The target was a putative acetyltransferase from Devosia, with the sequence: MSDSEILVRHARSSDSADIKALLDRSWRTHWAPHLDMGAWARYEAARPVEAYVDVYLGAMMVAERGGVVVGMYHLDDGMLHAIHVDSWAIGTGVGTVMMKEAERAGARRLDVRAFNARARAFYASRGWVEIDEHEDTEMGTPVRSIIMERL

The starting nanobody, numbered sequentially along its chain, was: EVQLVESGGGLVQPGGSLRLSCAASGRTLSINYMAWFRQAPGQEREFVAGIKWMRIELLYADSVRGRFTNSRDNSKNTLYLQMNSLRAEDTAVYYCAAIEYGTYVYGDDEEGYDYWGQGTLVTVSS

Here is the predicted structure of the unmutated complex.
């Protein structure tokens, strides 16, 4: 049983497949159940995770434990575009380590789906404040989203 | 409140590449979604590529998928369209457009866009 520390590092080209798989699992686990068949069909057709990683890999950070990628985040100029912990690693401290790193690196604003109660509670526990709520879409399906800031 | 200014258009041969830029200014934190549309002479304006501003989601029209890449740079408030393997049918005026938070967005419906740039001409000819 691995007892390795969580290492946060820049993503490398060799991480691409692991990050794509992690993000795909995250979407299917945490977003898909709140959406509809139209959104699922558009997700399968558009392959948005692949498109995102293909463009932004060089700006991503990964969390690694025992040589395994267990999380990722994407921070640009104070905007935390993404932070994800692999489903099996949730509740093991990975999210806290990544969030501390992102906050130290200047994360100040994020957008979270209203239905994602776990994420909202986590950000709130870190002192992030919900400052606005707005209509948005996830793969074309209407959803509500919340802008949070770190004051 | 938001101003969009496109640049980077020009004349290019088939198979060539161009990179378009759309500089956003003003109340840019109110932007939820940005997109490129294009209009060829005598045609309706059509969706090309879009990107969610906060939660990155990249969408492309079928005609450009695999050839065009949309991206953004937060520090410059700039949207880029990298166009590769250009074809004569890509000849058009390209427009940058944006939607504010609080507006329902379906991506390819131009009537939902709050702000538009002036356009930049791309000509693909041998």
């Amino acid at each position: 049983m691995s007892d390795s520390e969580i290492l946060v590092r820049h993503a490398r080209s060799s991480d691409s497949a692991d990050i794509k798989a992690l993000l795909d699992r995250s979407w299917r686990t945490h977003w898909a159940p709140h959406l509809d068949m139209g959104a699922w069909a558009r997700y399968e057709a558009a392959r948005p995770v692949e498109a995102y990683v293909d463009v932004y890999l060089g700006a991503m950070m990964v969390a690694e434990r025992g040589g395994v990628v267990v999380g990722m985040y994407h921070l640009d100029d104070g905007m935390l575009h993404a932070i994800h912990v692999d489903s099996w690693a949730i509740g093991t401290g990975v999210g806290t380590v990544m969030m501390k790193e992102a906050e130290r690196a200047g994360a100040r604003r994020l957008d979270v789906r209203a239905f994602n109660a776990r994420a909202r509670a986590f950000y709130a526990s870190r002192g992030w404040v919900e400052i606005d709520e707005h209509e948005d879409t996830e793969m074309g399906t209407p959803v509500r989203s919340i802008i949070m800031e770190r004051l | 409140e938001v101003q969009l200014v496109e640049s980077g258009g020009g004349l290019v041969q088939p198979g060539g590449s161009l990179r378009l830029s759309c500089a956003a200014s003003g109340r840019t934190l109110s932007i939820n979604y940005m997109a490129w549309f294009r209009q060829a002479p005598g045609q309706e304006r059509e969706f090309v590529a879009g990107i969610k501003w906060m939660r990155i989601e990249l969408l492309y029209a079928d005609s450009v998928r695999g050839r065009f890449t949309n991206s953004r740079d937060n520090s410059k408030n700039t949207l880029y369209l990298q166009m590769n393997s250009l074809r004569a049918e890509d000849t058009a005026v390209y427009y940058c457009a944006a939607i504010e938070y609080g507006t329902y967005v379906y991506g390819d419906d131009e009537e939902g866009y709050d702000y538009w740039g002036q356009g930049t001409l791309v000509t693909v000819s041998s």

All structures and changes in binding described here were predictions, not measurements.

The mutant N32H/Y101R/E110P left the modelled interface about as good as before, and was not retained. In CDR1, H32 preserved the hydrogen bond to target D136. In CDR3, R101 gave up packing against target H134 and formed a salt bridge with target D132, but lay near the positive target R109, so gains and costs may have cancelled. Binder position 110 made no lasting contact in either form.

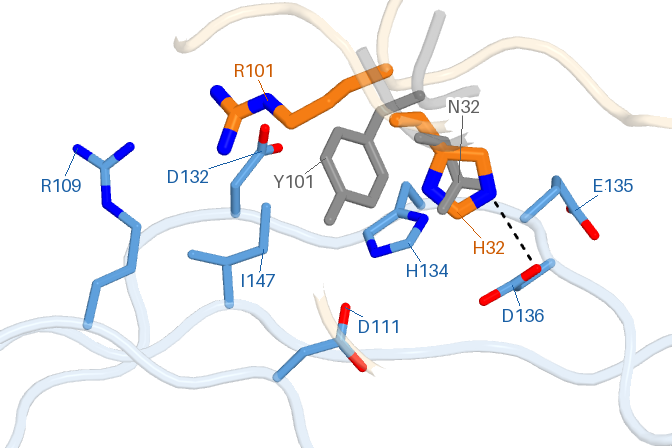
Y101R and N32H near target R109, D132, H134 and D136, with old side chains gray, new ones orange and target residues blue. These views use one predicted model apiece and draw its polar contacts as dashes; some don't hold up in repeat predictions, and the text doesn't count them.

N32K/Y104F was predicted to be tolerated without benefit, and the parent sequence was unchanged. K32 exchanged the hydrogen bond to target D136 for packing against target H134. In CDR3, F104 lacked tyrosine's bond to the target G140 backbone and only grazed the surface. New hydrogen bonds from binder T103 and Y106 to target E135 and R42, respectively, may have compensated.

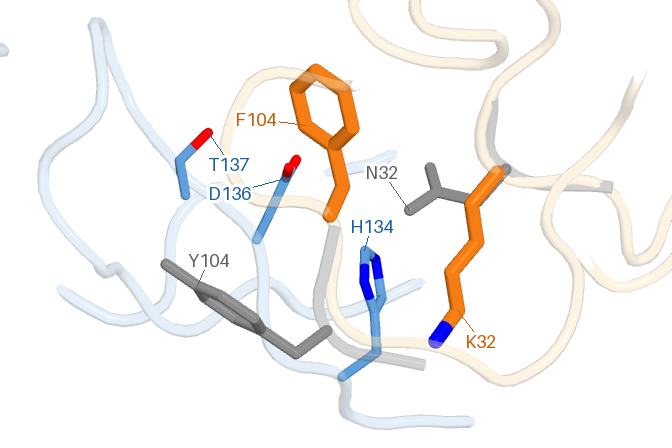
Y104F and N32K beside target H134, D136 and T137, with the old binder superimposed on the new pose.

I56F/Y106H was computed to be strongly unfavorable and was discarded. In the parent sequence, I56 of CDR2 nestled among target Y52, Y56 and H81, while Y106 of CDR3 rested on target G140. The mutant could not be placed reliably on the target. Phenylalanine may have crowded the aromatic cluster, but its effect could not be separated from that of Y106H.

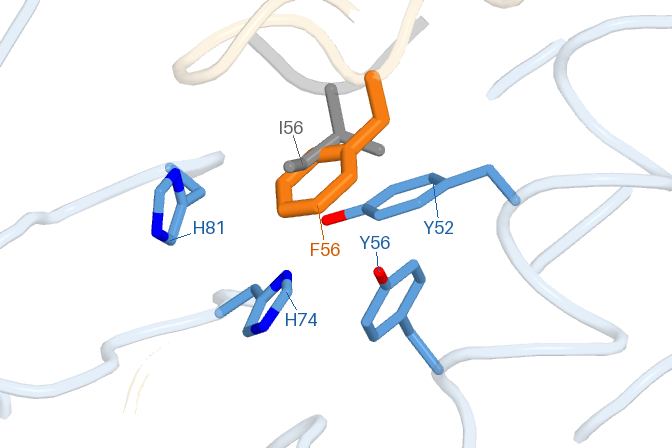
I56F among target Y52, Y56, H74 and H81.

With Y104L, the modelled interface improved, and this mutant became the parent sequence. Leucine kept the packing against target T137 and P142 but lost the hydrogen bond to the target G140 backbone, which was evidently dispensable. Binder Y106 gained contact with target R42 and M139, and the binder W53 backbone bonded to target H81. The smaller side chain may have let the loops settle more closely.

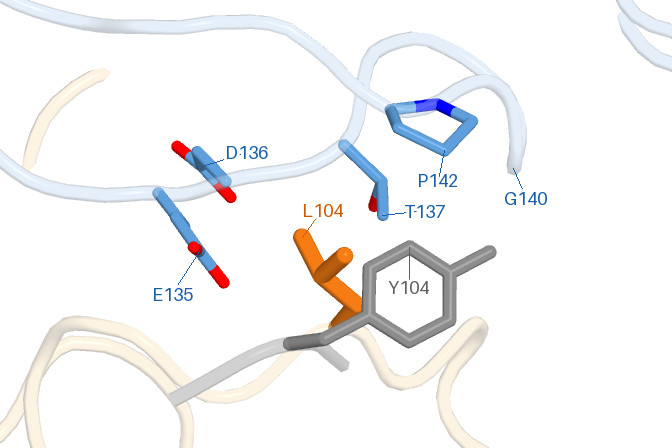
Y104L beside target T137, G140 and P142.

The L104W/Y106I mutant was predicted to bind more weakly and was set aside. Tryptophan covered more of the target strand, adding E135 and D136, but binder I106 lost the tyrosine's contacts with target R42, M139 and G140. That loss plausibly outweighed the extra packing, although neither mutation was tested alone.

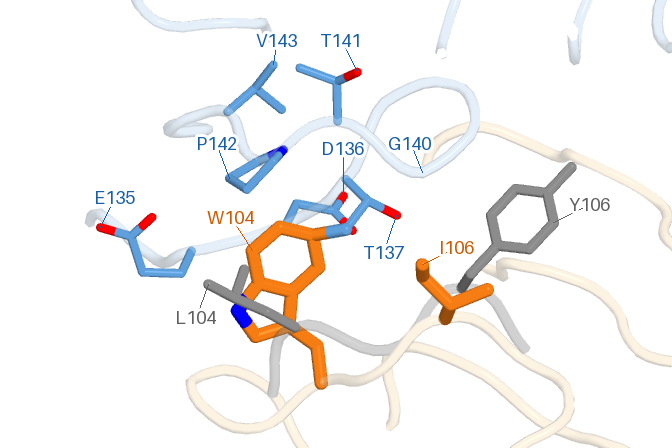
L104W and Y106I near target E135, D136, T137, G140 and P142.

L29Y was computed to be neutral and was not carried forward. This CDR1 position only brushed target R109 with either side chain, and was probably too peripheral for an aromatic ring to help.

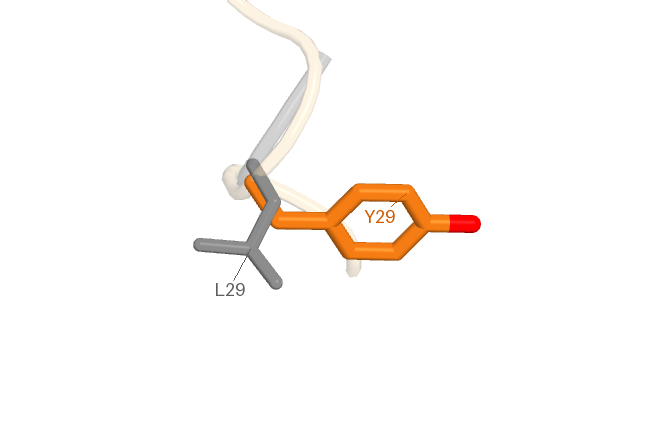
L29Y, with no target residue near enough to be drawn.

L29W was predicted to be tolerated, with no gain over the parent sequence, which was kept. Even tryptophan scarcely reached target R109. Binder Y106 lost its packing against target R42 and M139 without evident penalty, which cautioned against giving those contacts much weight.

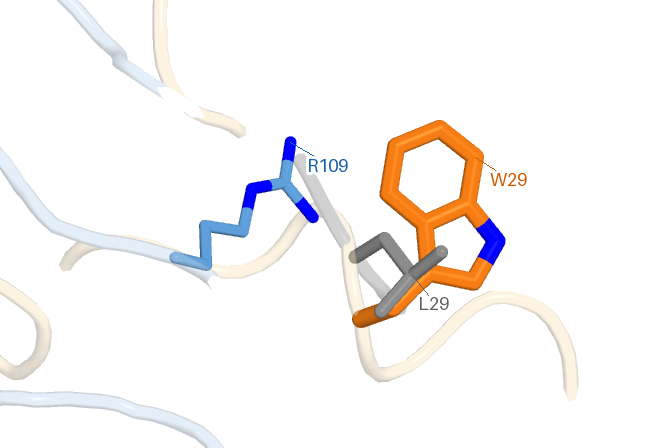
L29W near target R109.

With Y101A, the modelled interface deteriorated, so tyrosine stayed. Its ring had lain against H134 and I147 on the target's strands, whereas alanine made no persistent contact. The hydrogen bond from binder N32 to target D136 also disappeared. This single mutation suggested that position 101 needed enough bulk to reach the strands.

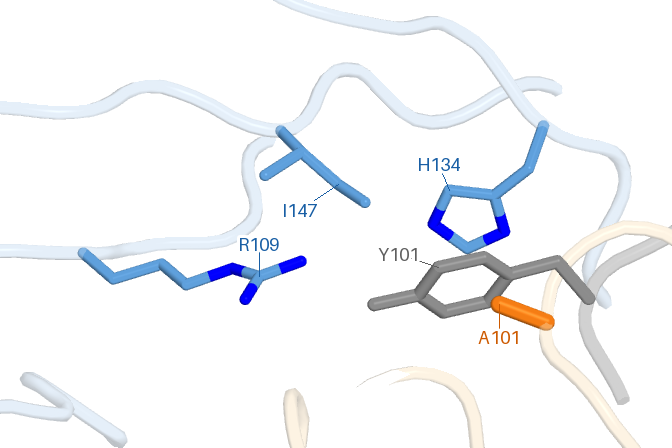
Y101A opposite target R109, H134 and I147.

M54R/R55I was computed to be neutral and did not replace the parent sequence. In CDR2, R54 added a salt bridge to target D111. I55 retained packing against target W31, D111 and R113 and removed a positive charge beside R113, but gave up a hydrogen bond to the D111 backbone. Framework N74 also lost contacts with target D76 and H81, perhaps offsetting the better charge arrangement.

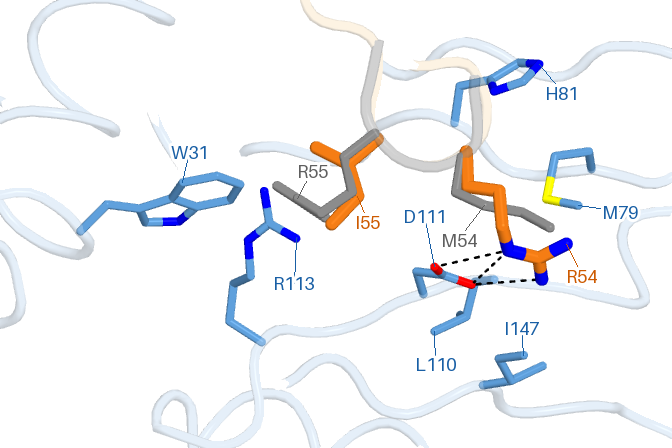
M54R and R55I with target W31, D111, R113 and I147.

R55Y/L58Y/L104F was predicted to be severely damaging and was rejected. The original side chains had contacted separate target patches: W31, D111 and R113 for position 55, helical A51 and V55 for position 58, and T137 and P142 for position 104. No dependable binding mode emerged. The rings may have been too bulky, but no single mutation could be blamed.

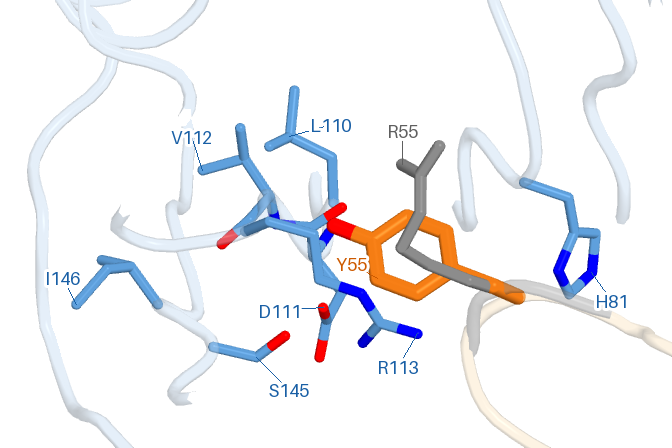
R55Y near target H81, D111 and R113, with the mutant superimposed on the earlier pose.

R55L/L104N was computed to be highly unfavorable, leaving the parent sequence in place. The complex was too uncertain to assign contacts. Polar asparagine may have suited target T137 and P142 poorly, and leucine may have fitted beside target W31 less well than arginine or isoleucine had.

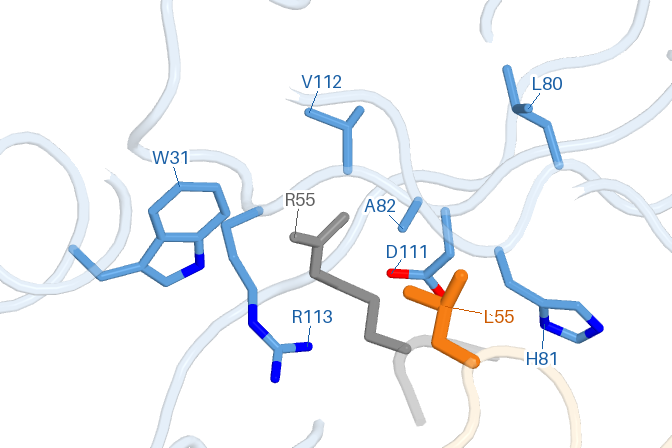
R55L near target W31, D111 and R113, with the mutant overlaid on the earlier pose.

The L58I/Y101L mutant was predicted to bind more tightly and became the parent sequence. I58 in CDR2 still lay against target A51 and V55, and L101 against target H134 and I147, so that patch did not require an aromatic ring. The unchanged partners did not explain the gain, although a closer hydrophobic fit at either site was possible.

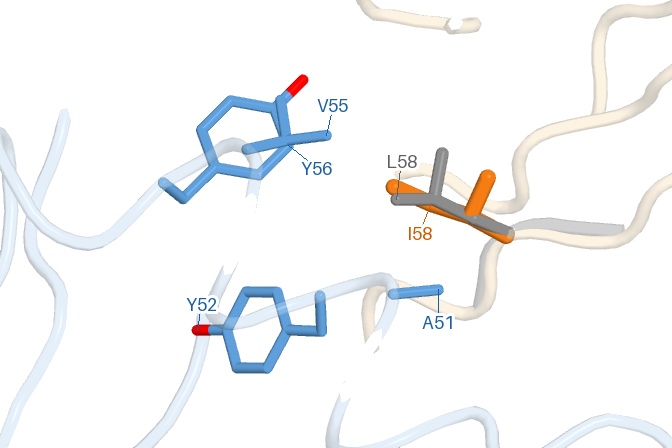
L58I against target A51, Y52, V55 and Y56.

On introducing I56L/I58V/L101K, the modelled interface deteriorated sharply, and the mutations were dropped. L56 kept its aromatic partners, but the shorter V58 lost hold of the target helix, and K101 brought a positive charge near target R109. Binder W53 also parted from target H81. Lost packing and repulsion could both have contributed.

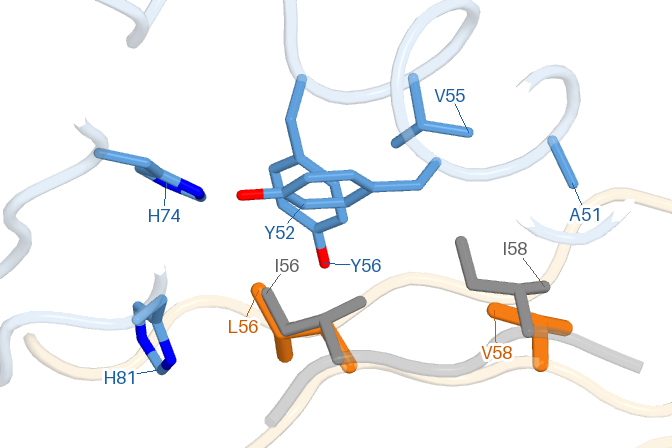
I56L and I58V beside target A51, Y52, V55, Y56 and H81.

M54R/R55I/T103S was predicted to be advantageous and was adopted as the parent sequence. R54 kept methionine's packing against target M79, D111 and I147 while adding the D111 salt bridge, and I55 removed the like-charge pairing with target R113. In CDR3, S103 only skimmed target E135 to T137. Because M54R/R55I had earlier been neutral, the gain presumably depended on T103S, on the intervening L58I/Y101L, or on both.

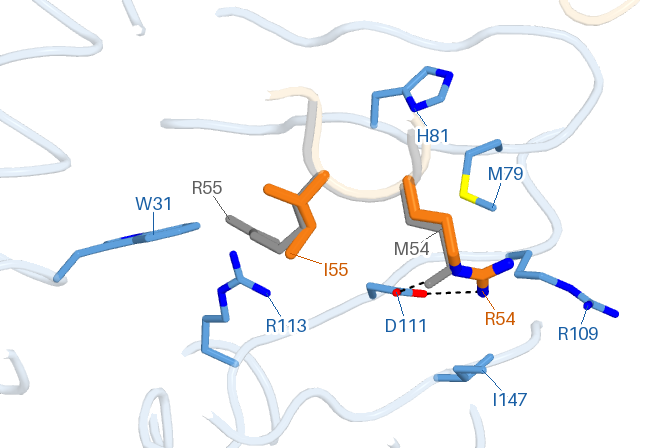
M54R and R55I with target W31, M79, D111, R113 and I147.

The I55L/S103L mutant was predicted to bind far more weakly and was not kept. L55 left target W31, D111 and R113 for target Y52, Y56 and H81, previously the partners of binder I56, suggesting that CDR2 had slipped. L103 made no stable contact. Both mutants carrying L55 had thus fared badly, though each contained another mutation.

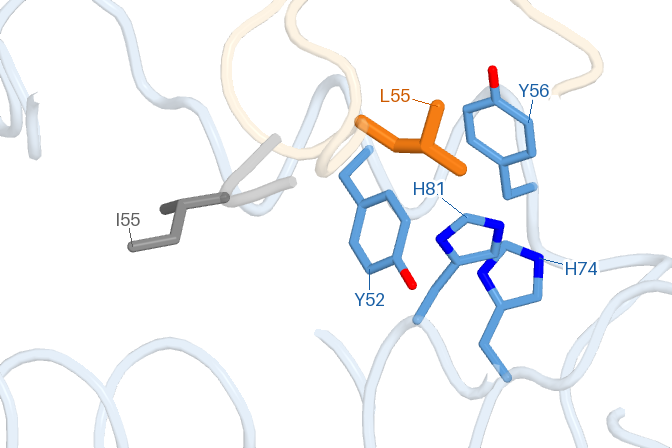
I55L near target Y52, Y56 and H81, with the old binder superimposed on the new pose.

I58M/L101Y was computed to be markedly unfavorable, and the parent sequence stood. M58 still touched target A51, V55 and Y56, and Y101 target H134, but the nanobody shifted. Its I51 and W53 lost target Y56, and the W53 backbone bond to target H81 broke. Since Y101 had been accommodated earlier, methionine was a plausible but unproven cause.

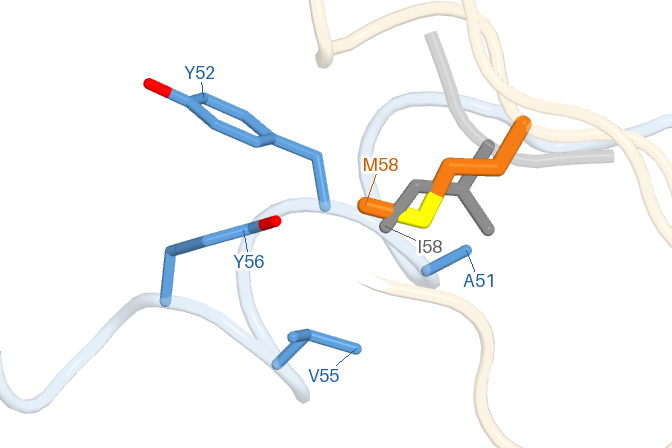
I58M beside target A51, Y52, V55 and Y56.

R54M/E57H was predicted to be very damaging and was discarded. The mutant had no reliable placement, but methionine could not have kept the salt bridge to target D111. In CDR2, E57 had packed against target M139 and bonded to its backbone, which may have mattered more than its closeness to the negative target E138. The two effects were not separated.

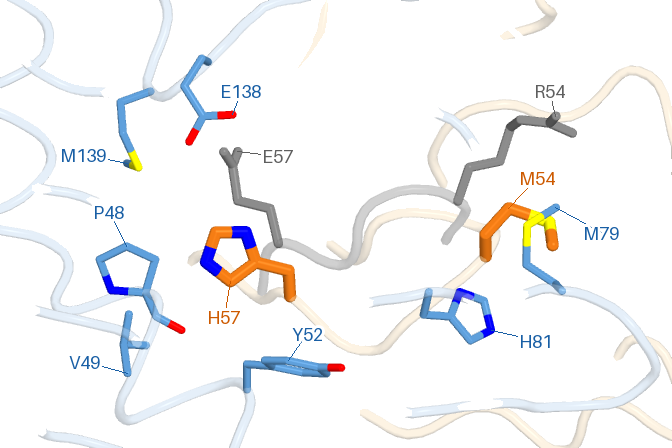
R54M and E57H near target M79, H81, E138 and M139, with the mutant overlaid on the earlier pose.

The best design carried M54R/R55I/L58I/Y101L/T103S/Y104L, had a confidently modelled interface, and was predicted to bind much more tightly than the starting nanobody. Its sequence was: EVQLVESGGGLVQPGGSLRLSCAASGRTLSINYMAWFRQAPGQEREFVAGIKWRIIEILYADSVRGRFTNSRDNSKNTLYLQMNSLRAEDTAVYYCAAIELGSLVYGDDEEGYDYWGQGTLVTVSS

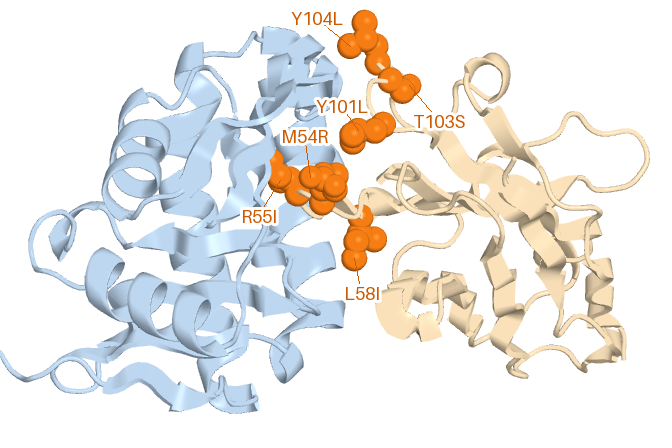
The final complex, with the target pale blue, the binder pale orange and side chains differing from the start as orange spheres.

Overall, the predictions favored an interface carried by CDR2. Its isoleucines supplied hydrophobic packing: I55 against target W31 and R113, I56 among target Y52, Y56 and H81, and I58 along the helix at target A51 and V55. Binder K52 and R54 paired positive charges with target D136 and D111, respectively, while binder W53 and E57 engaged target H81 and M139. In CDR3, the predictions favored leucine at 101 against target H134 and at 104 against target T137 and P142, with tyrosine retained at 106. They argued against alanine at binder position 101 and gave no reason to enlarge position 29. Less certainly, because the mutations came in combination, they disfavored aromatic rings at 55, 56 and 58, leucine at 55, valine or methionine at 58, lysine at 101, asparagine or tryptophan at 104, and replacement of E57 or Y106.